The target was a TrbM/KikA/MpfK family conjugal transfer protein from Paraburkholderia.

Target sequence: MKKVIATLVIAASGFVIDTSAHASDACETIICLAGLLQGSGGGSECDSAVAEYFDIVPTRHGHPDLSAMPKQRLAFLNQCSSDVGTWKTDINNAYGQTY

Starting nanobody (both chains numbered sequentially): QVQLQESGGGLVQPGGSLRLSCAASGRTDGTYASSWFRQAPGKEREFVATAFSSSGTTFYADSVQGRFTVSRDNAKNTVYLQMNSLKPEDTAVYYCAILRRDDSGDYYFYWGQGTQVTVSS

Here is the predicted structure of the unmutated complex.
């Protein structure tokens, strides 16, 4: 079981995130989070990419798993095949346990 | 393959202006975003500005907001950085970067070699 999809989204949020491109957008997430790390970020154009990273919140026994969270977030950033130096680890050190 | 060439760097006095250019050649279709980064001696590379190709939306690091403007000329495959009200802390090598999506849907960064900007009296 690699992904735990929260099944508790019942009628309270009709919020639809476009997930069709999320696996291929890790490079977009890196550029948007680099902007956030240095300033205010990219505004609404970065919302989906930033949300995809921060929505990775694995749980264990109903609580966030702070050991797994940065590992899964770094695995997501590593879906970007481009070499961006230390940015994946810099982003993940800054934000990897933020929920 | 995309090749990026920065130009327009130089020595300028505080309060002055410079305009950087980054010309892209090669496979430039599929460019998603164009960005500027900078690196001062002894510091980590830092984000400066990005323009998204589709929407034209721009965003900036707080340290340059209101002083720098990024823009693109899609017909020339060129991104610009207009730098006004320059300060000594803006001294750095400025790098152009492009995020491009290839025909398979995979994204890649491409980097220029940098152009030096020095702000000193």
């Amino acid at each position: 079981m690699k992904k735990v999809i929260a099944t508790l989204v019942i009628a309270a949020s009709g919020f639809v995130i476009d997930t069709s491109a999320h696996a291929s957008d890790a490079c977009e997430t890196i550029i948007c989070l680099a902007g956030l790390l240095q300033g205010s970020g990219g505004g609404s154009e970065c919302d989906s990419a930033v949300a995809e990273y921060f929505d990775i919140v694995p749980t264990r026994h109903g609580h966030p798993d702070l050991s797994a969270m940065p590992k899964q977030r770094l695995a997501f950033l590593n879906q970007c095949s481009s070499d961006v130096g230390t940015w994946k680890t810099d982003i993940n050190n800054a934000y990897g346990q933020t929920y | 393959q995309v090749q990026l060439q920065e130009s327009g760097g130089g020595l300028v006095q505080p309060g002055g202006s410079l305009r950087l250019s980054c010309a892209a050649s090669g496979r430039t279709d599929g460019t998603y975003a164009s960005s500027w980064f900078r690196q001062a001696p002894g510091k980590e590379r830092e984000f400066v500005a990005t323009a998204f190709s589709s929407s034209g939306t721009t965003f900036y690091a707080d340290s340059v907001q209101g002083r720098f403007t990024v823009s693109r000329d899609n017909a020339k495959n060129t991104v610009y950085l207009q730098m006004n009200s320059l300060k000594p802390e803006d001294t750095a090598v400025y790098y152009c970067a492009i995020l491009r999506r290839d025909d398979s849907g995979d994204y890649y960064f491409y980097w220029g070699q940098g152009t030096q900007v020095t702000v000193s009296s």

All structures and binding outcomes here came from computational prediction, and none was measured in an assay.

The first mutant, Y32L + S53W, was predicted to bind far better than the starting design. In CDR1, Y32 had hydrogen-bonded to target E28, whereas L32 lay against target E45. W53, in CDR2, made no consistent contact, like the serine before it. The pose shifted: binder F37, R45 and F52 reached target V84, D83 and I31, respectively, while F47 and F59 lost some glycine contacts. The gain may have come from this reseating, though neither substitution could be credited alone. The pair became the current lead.

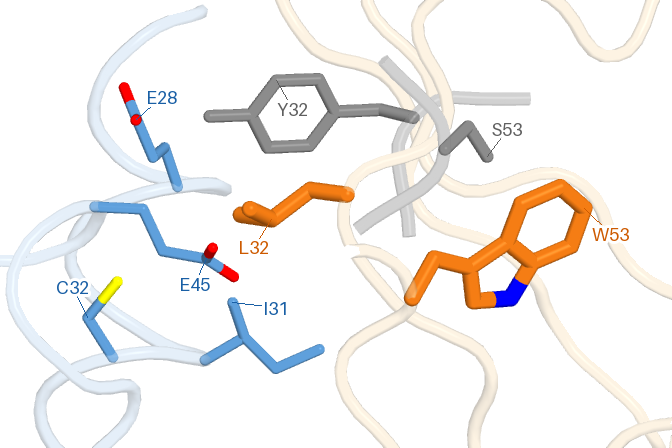
Y32L + S53W near target E28, I31, C32 and E45, with old side chains gray, new ones orange and target residues blue. Dashes in these pictures mark polar contacts in a single prediction; the description keeps to bonds found in a majority of the models.

My read on F52R was a probable large loss of affinity. In the current lead, this CDR2 phenylalanine rested on target I31, C32, G42 and C46, and with arginine the complex could not be modelled reliably. A charged, flexible side chain was presumably a poor substitute for a ring on that largely nonpolar patch. F52 stayed.

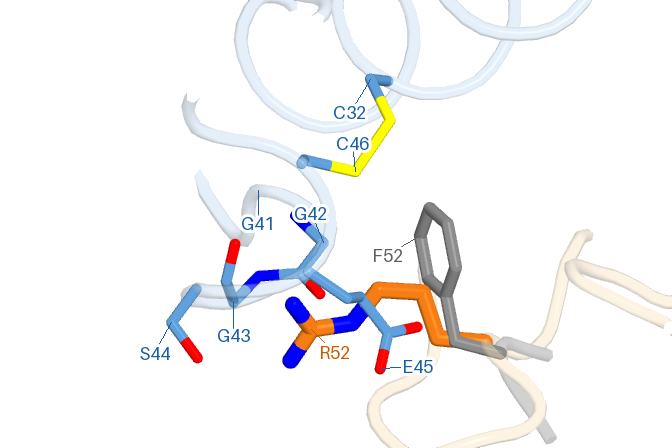
F52R, laid onto the earlier pose, near target C32, G42, E45 and C46.

The D106P mutant's predicted affinity was higher than the current lead's. In CDR3, D106 had hydrogen-bonded to target S24 but also sat close to the like charge of target D25. Proline gave up the bond and only grazed D25. Relief of repulsion, perhaps helped by a stiffer loop, was the likely explanation. D106P joined the current lead.

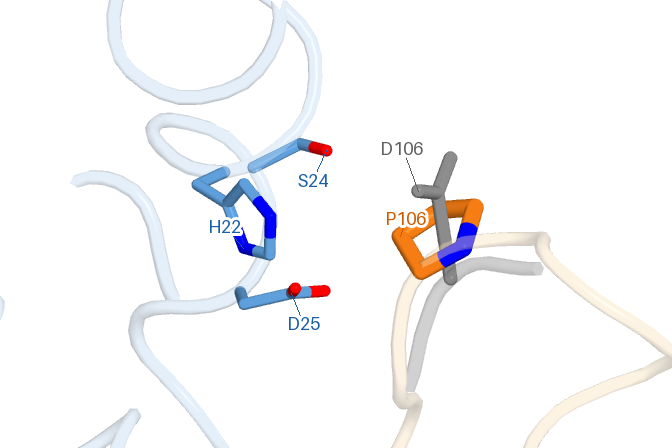
D106P beside target H22, S24 and D25.

With the current lead as the baseline, T50Y + S55N sharply lowered predicted affinity. In CDR2, T50 had touched target I31. Tyrosine extended to target A34 and W87 and hydrogen-bonded to the backbone of I31 and G35, while N55 turned a marginal contact into a bond with the target G42 backbone. However, binder T57 and T58 let go of target S40, and binder F59 left target A34. The pair was dropped.

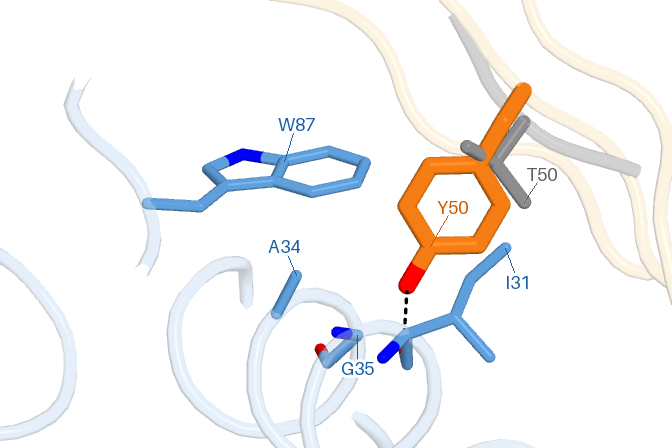
T50Y among target I31, A34, G35 and W87.

With T50Y alone, modelled engagement with the target fell steeply. The tyrosine made the same contacts as before, and binder T57, T58 and F59 suffered the same losses. It was therefore enough to do the damage without S55N, probably because its bulk displaced neighboring CDR2 residues. T50 was kept.

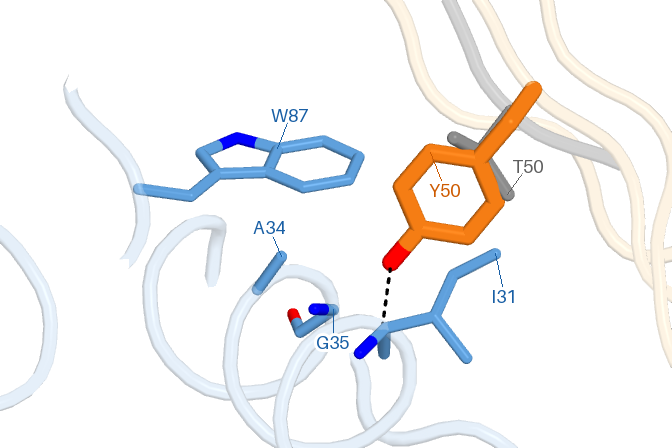
T50Y as a single substitution, with target I31, A34, G35 and W87.

Making S54I + L99T left predicted binding about where it was. In CDR2, I54 leaned on target E45, which serine had only brushed. In CDR3, T99 kept the leucine's contact with target I31 but no longer reached target C27. Binder S55 gained hydrogen bonds and T57 lost its contact with target S40, with no net benefit, so the current lead stood.

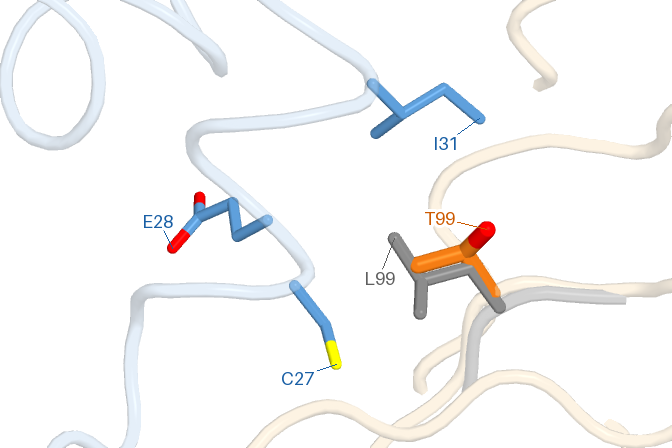
L99T near target C27, E28 and I31.

My read on L99T by itself was probably no real difference in affinity. Threonine again held target I31 and released C27, while binder A33 and F109 picked up target I31 and W87, respectively. These neighbors may have compensated for the shorter side chain. The substitution was not adopted.

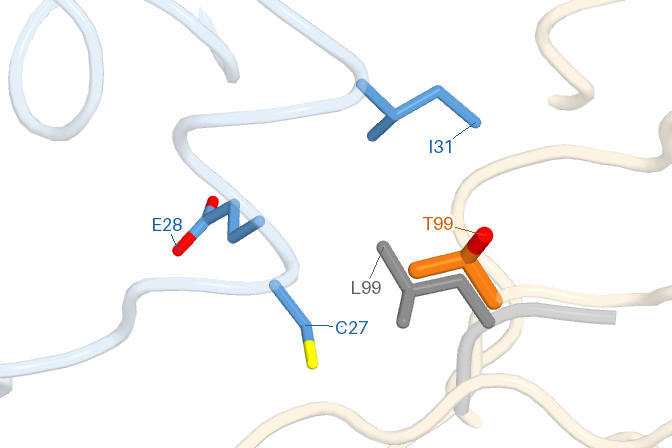
L99T as a single substitution, with target C27, E28 and I31.

The S55R + Y107D mutant's computed affinity was lower than the current lead's. R55 lay against target G43 without forming a salt bridge. In CDR3, Y107 had rested on target E28, whereas D107 made a backbone hydrogen bond to target S24 and brought negative charge close to target D25 and E28. Binder F52 also lost target I31. Repulsion was a plausible cause, although the aspartate was not tested alone. Neither substitution was kept.

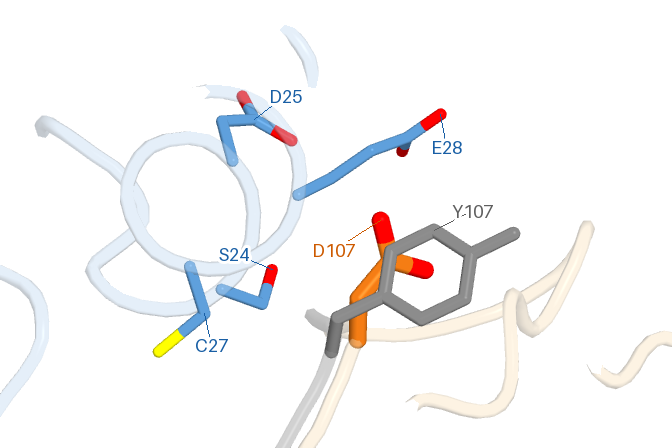
Y107D beside target S24, D25, C27 and E28.

Against the same baseline, S55G + F109Y greatly reduced predicted affinity. Glycine removed the faint contacts of S55 with target G42 and E45. In CDR3, F109 had nestled among target C27, C80, S82 and V84, but tyrosine retained only S82 and V84, and binder W111 lost its hydrogen bond to S82. The added hydroxyl may have fitted poorly beside the cysteines, though G55 could have contributed. The pair was rejected.

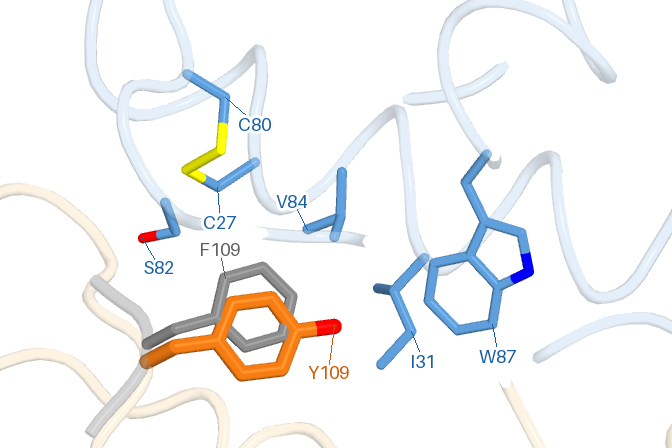
F109Y among target C27, C80, S82 and V84.

The L99N mutant's engagement with the target was predicted to hold steady. Asparagine stayed against target I31 and replaced the leucine's nonpolar contact at target C27 with a hydrogen bond to its backbone. Together with L99T, this suggested that the position tolerated modest polar side chains. The current lead was unchanged.

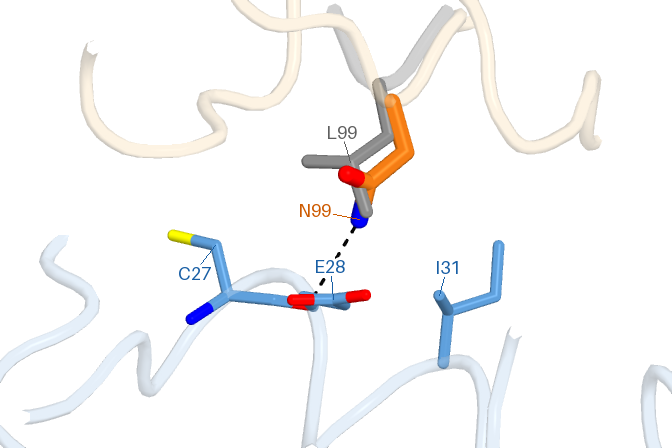
L99N near target C27, E28 and I31.

Introducing F59Q + P106Q was expected to compromise binding severely. In CDR2, F59 had spanned target A34, G35, Q38 and W87, while P106 only skimmed target D25. The mutant yielded no trustworthy pose, so its contacts could not be read. Loss of the broad aromatic contact seemed the likelier cause, but the two effects were not separated. Both substitutions were discarded.

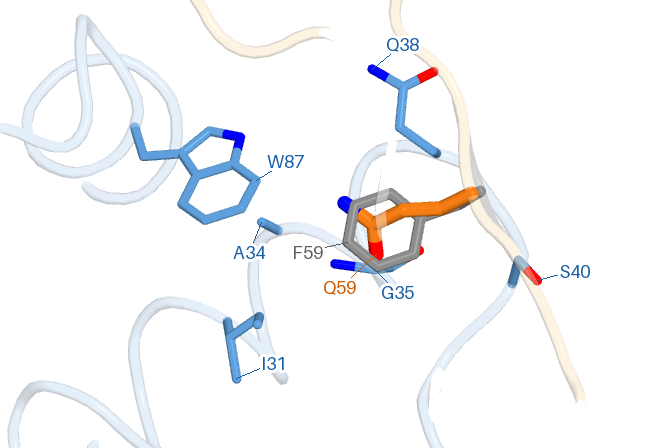
F59Q, laid onto the earlier pose, near target A34, G35, Q38 and W87.

For F59L + G105N, my read was a probable steep drop in affinity. Leucine kept only target G35 from the phenylalanine's patch, and N105, in CDR3, lost the glycine's slight contact with target D25. The pose shifted, breaking the hydrogen bonds from binder T58 to target S40 and binder W111 to target S82. Hydrophobicity alone seemed insufficient at position 59, although replacing a loop glycine may also have mattered. The current lead remained.

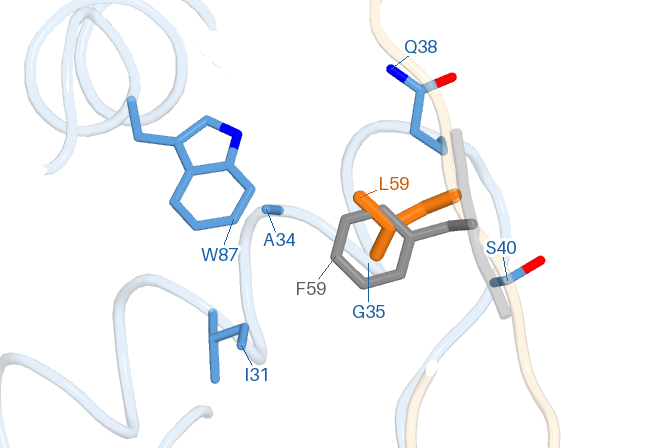
F59L near target A34, G35, Q38 and W87.

The T50R + F109T mutant's predicted affinity fell far below the current lead's. No dependable complex emerged. Arginine put a long, charged side chain where T50 had met target I31, and threonine removed the ring lying between target C27, C80 and V84. Either could have disrupted the interface, and neither was carried forward.

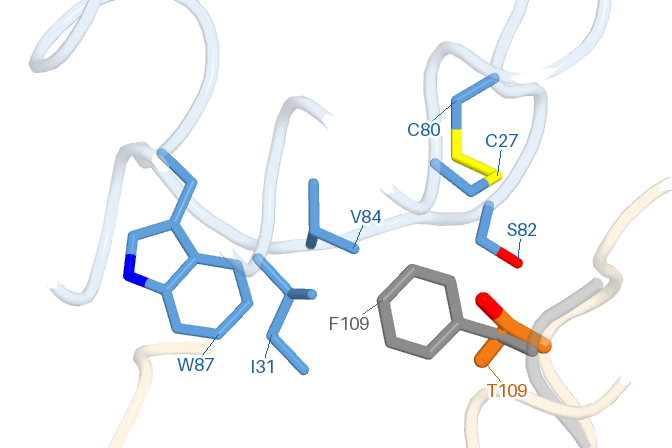
F109T, laid onto the earlier pose, near target C27, C80, S82 and V84.

Relative to the current lead, Y107M kept predicted affinity near baseline. Methionine lay against target E28 as tyrosine had, and binder R101 gained a salt bridge to that glutamate. An aromatic ring thus appeared dispensable here, but the substitution offered no advantage and was left out.

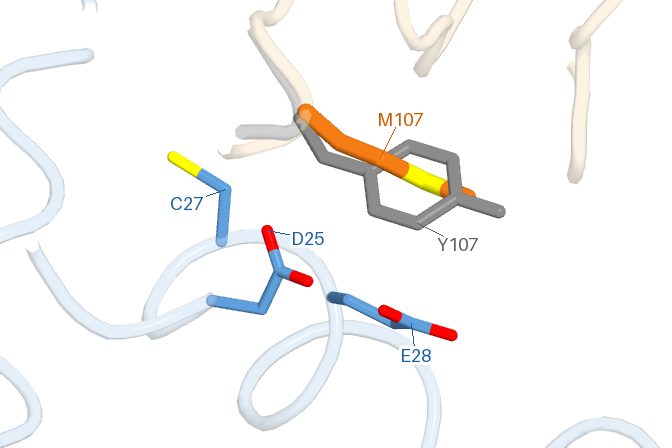
Y107M beside target D25, C27 and E28.

For T57Y + Y107H, modelled engagement stayed much the same. In CDR2, tyrosine traded the threonine's contact with target S40 for one with target G42. H107 kept target E28 and added hydrogen bonds to target D25. Those bonds brought no net gain, perhaps because they merely replaced bonds to water. The pair was not retained.

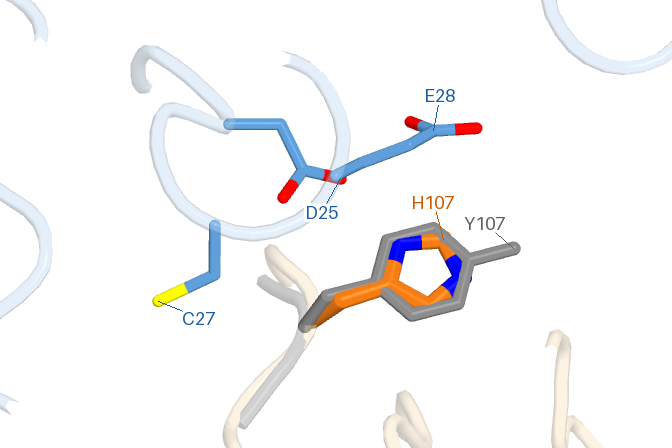
Y107H beside target D25, C27 and E28.

Making S55N + F109D was predicted to weaken binding greatly. N55 again bonded to the target G42 backbone. D109 hydrogen-bonded to target S82 but abandoned the phenylalanine's contacts with target C27, C80 and V84. The pose shifted, separating binder L99 from target I31 and binder W111 from target S82. A carboxylate probably suited this nonpolar patch badly, though its effect was not isolated. The mutant was set aside.

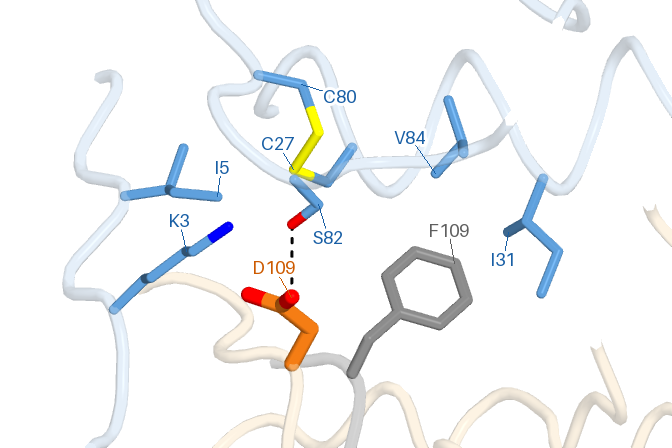
F109D near target C27, I31, C80, S82 and V84.

I read F52H + F109K as a probable major loss of affinity. The nanobody adopted a different pose, with H52 hydrogen-bonding to target T98 and the target A94 backbone instead of covering the patch around target I31 and C46. K109 made no lasting contact. Removing both phenylalanines apparently left too little to hold the original site, and the pair was dropped.

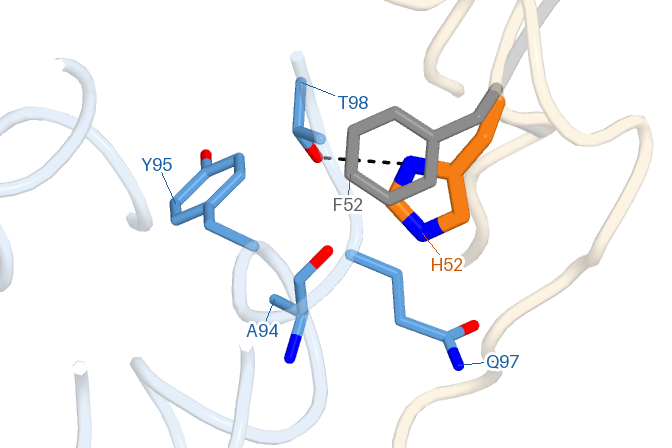
F52H, with the old binder laid onto the new pose, near target A94, Y95, Q97 and T98.

The S35I mutant's computed affinity was lower than the current lead's. In CDR1, S35 had lightly touched target I31 and W87. Isoleucine made fuller contact with I31, but binder T57 lost target S40 and binder W111 lost its bond to target S82. The larger side chain may have propped the surfaces apart, and S35 stayed.

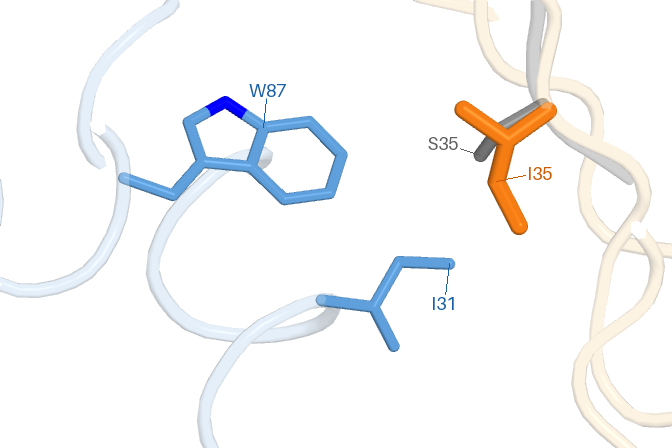
S35I near target I31 and W87.

The best design overall carried Y32L + S53W + D106P. It had a confidently modelled interface and was predicted to bind far better than the start.

Final sequence: QVQLQESGGGLVQPGGSLRLSCAASGRTDGTLASSWFRQAPGKEREFVATAFWSSGTTFYADSVQGRFTVSRDNAKNTVYLQMNSLKPEDTAVYYCAILRRDDSGPYYFYWGQGTQVTVSS

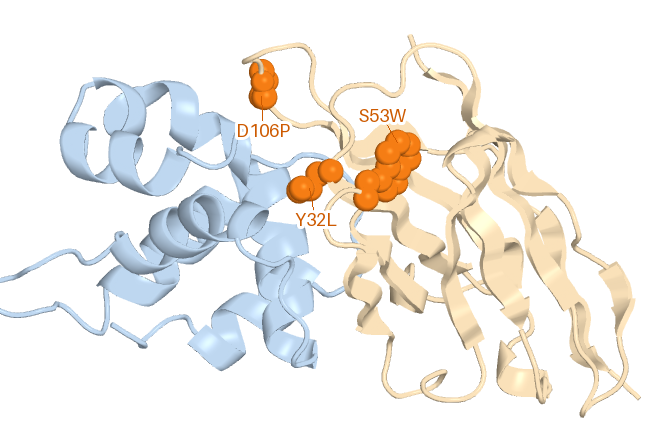
The whole final complex, with the target pale blue, the binder pale orange and side chains that differ from the start as orange spheres.

On this target, the predictions favored phenylalanine at three binder positions: F52 over target I31, C32, G42 and C46; F59 across target A34, G35, Q38 and W87; and F109 against target C27, C80, S82 and V84. Every mutant replacing one of them fared much worse, although only position 52 was tested alone. Framework F37 and F47 also covered target W87, and hydrogen bonds from binder T58 to target S40 and binder W111 to target S82 were often missing in poorer mutants. L32 and W53 were favored as a pair.

The predictions also favored small side chains at binder positions 35 and 50, facing target I31, and proline over aspartate at 106. Binder position 99 accepted leucine, threonine or asparagine, and 107 accepted tyrosine, methionine or, alongside T57Y, histidine. The changes to avoid were added bulk against target I31, acidic residues near target D25 and E28, and new hydrogen bonds bought at the expense of the aromatic contacts.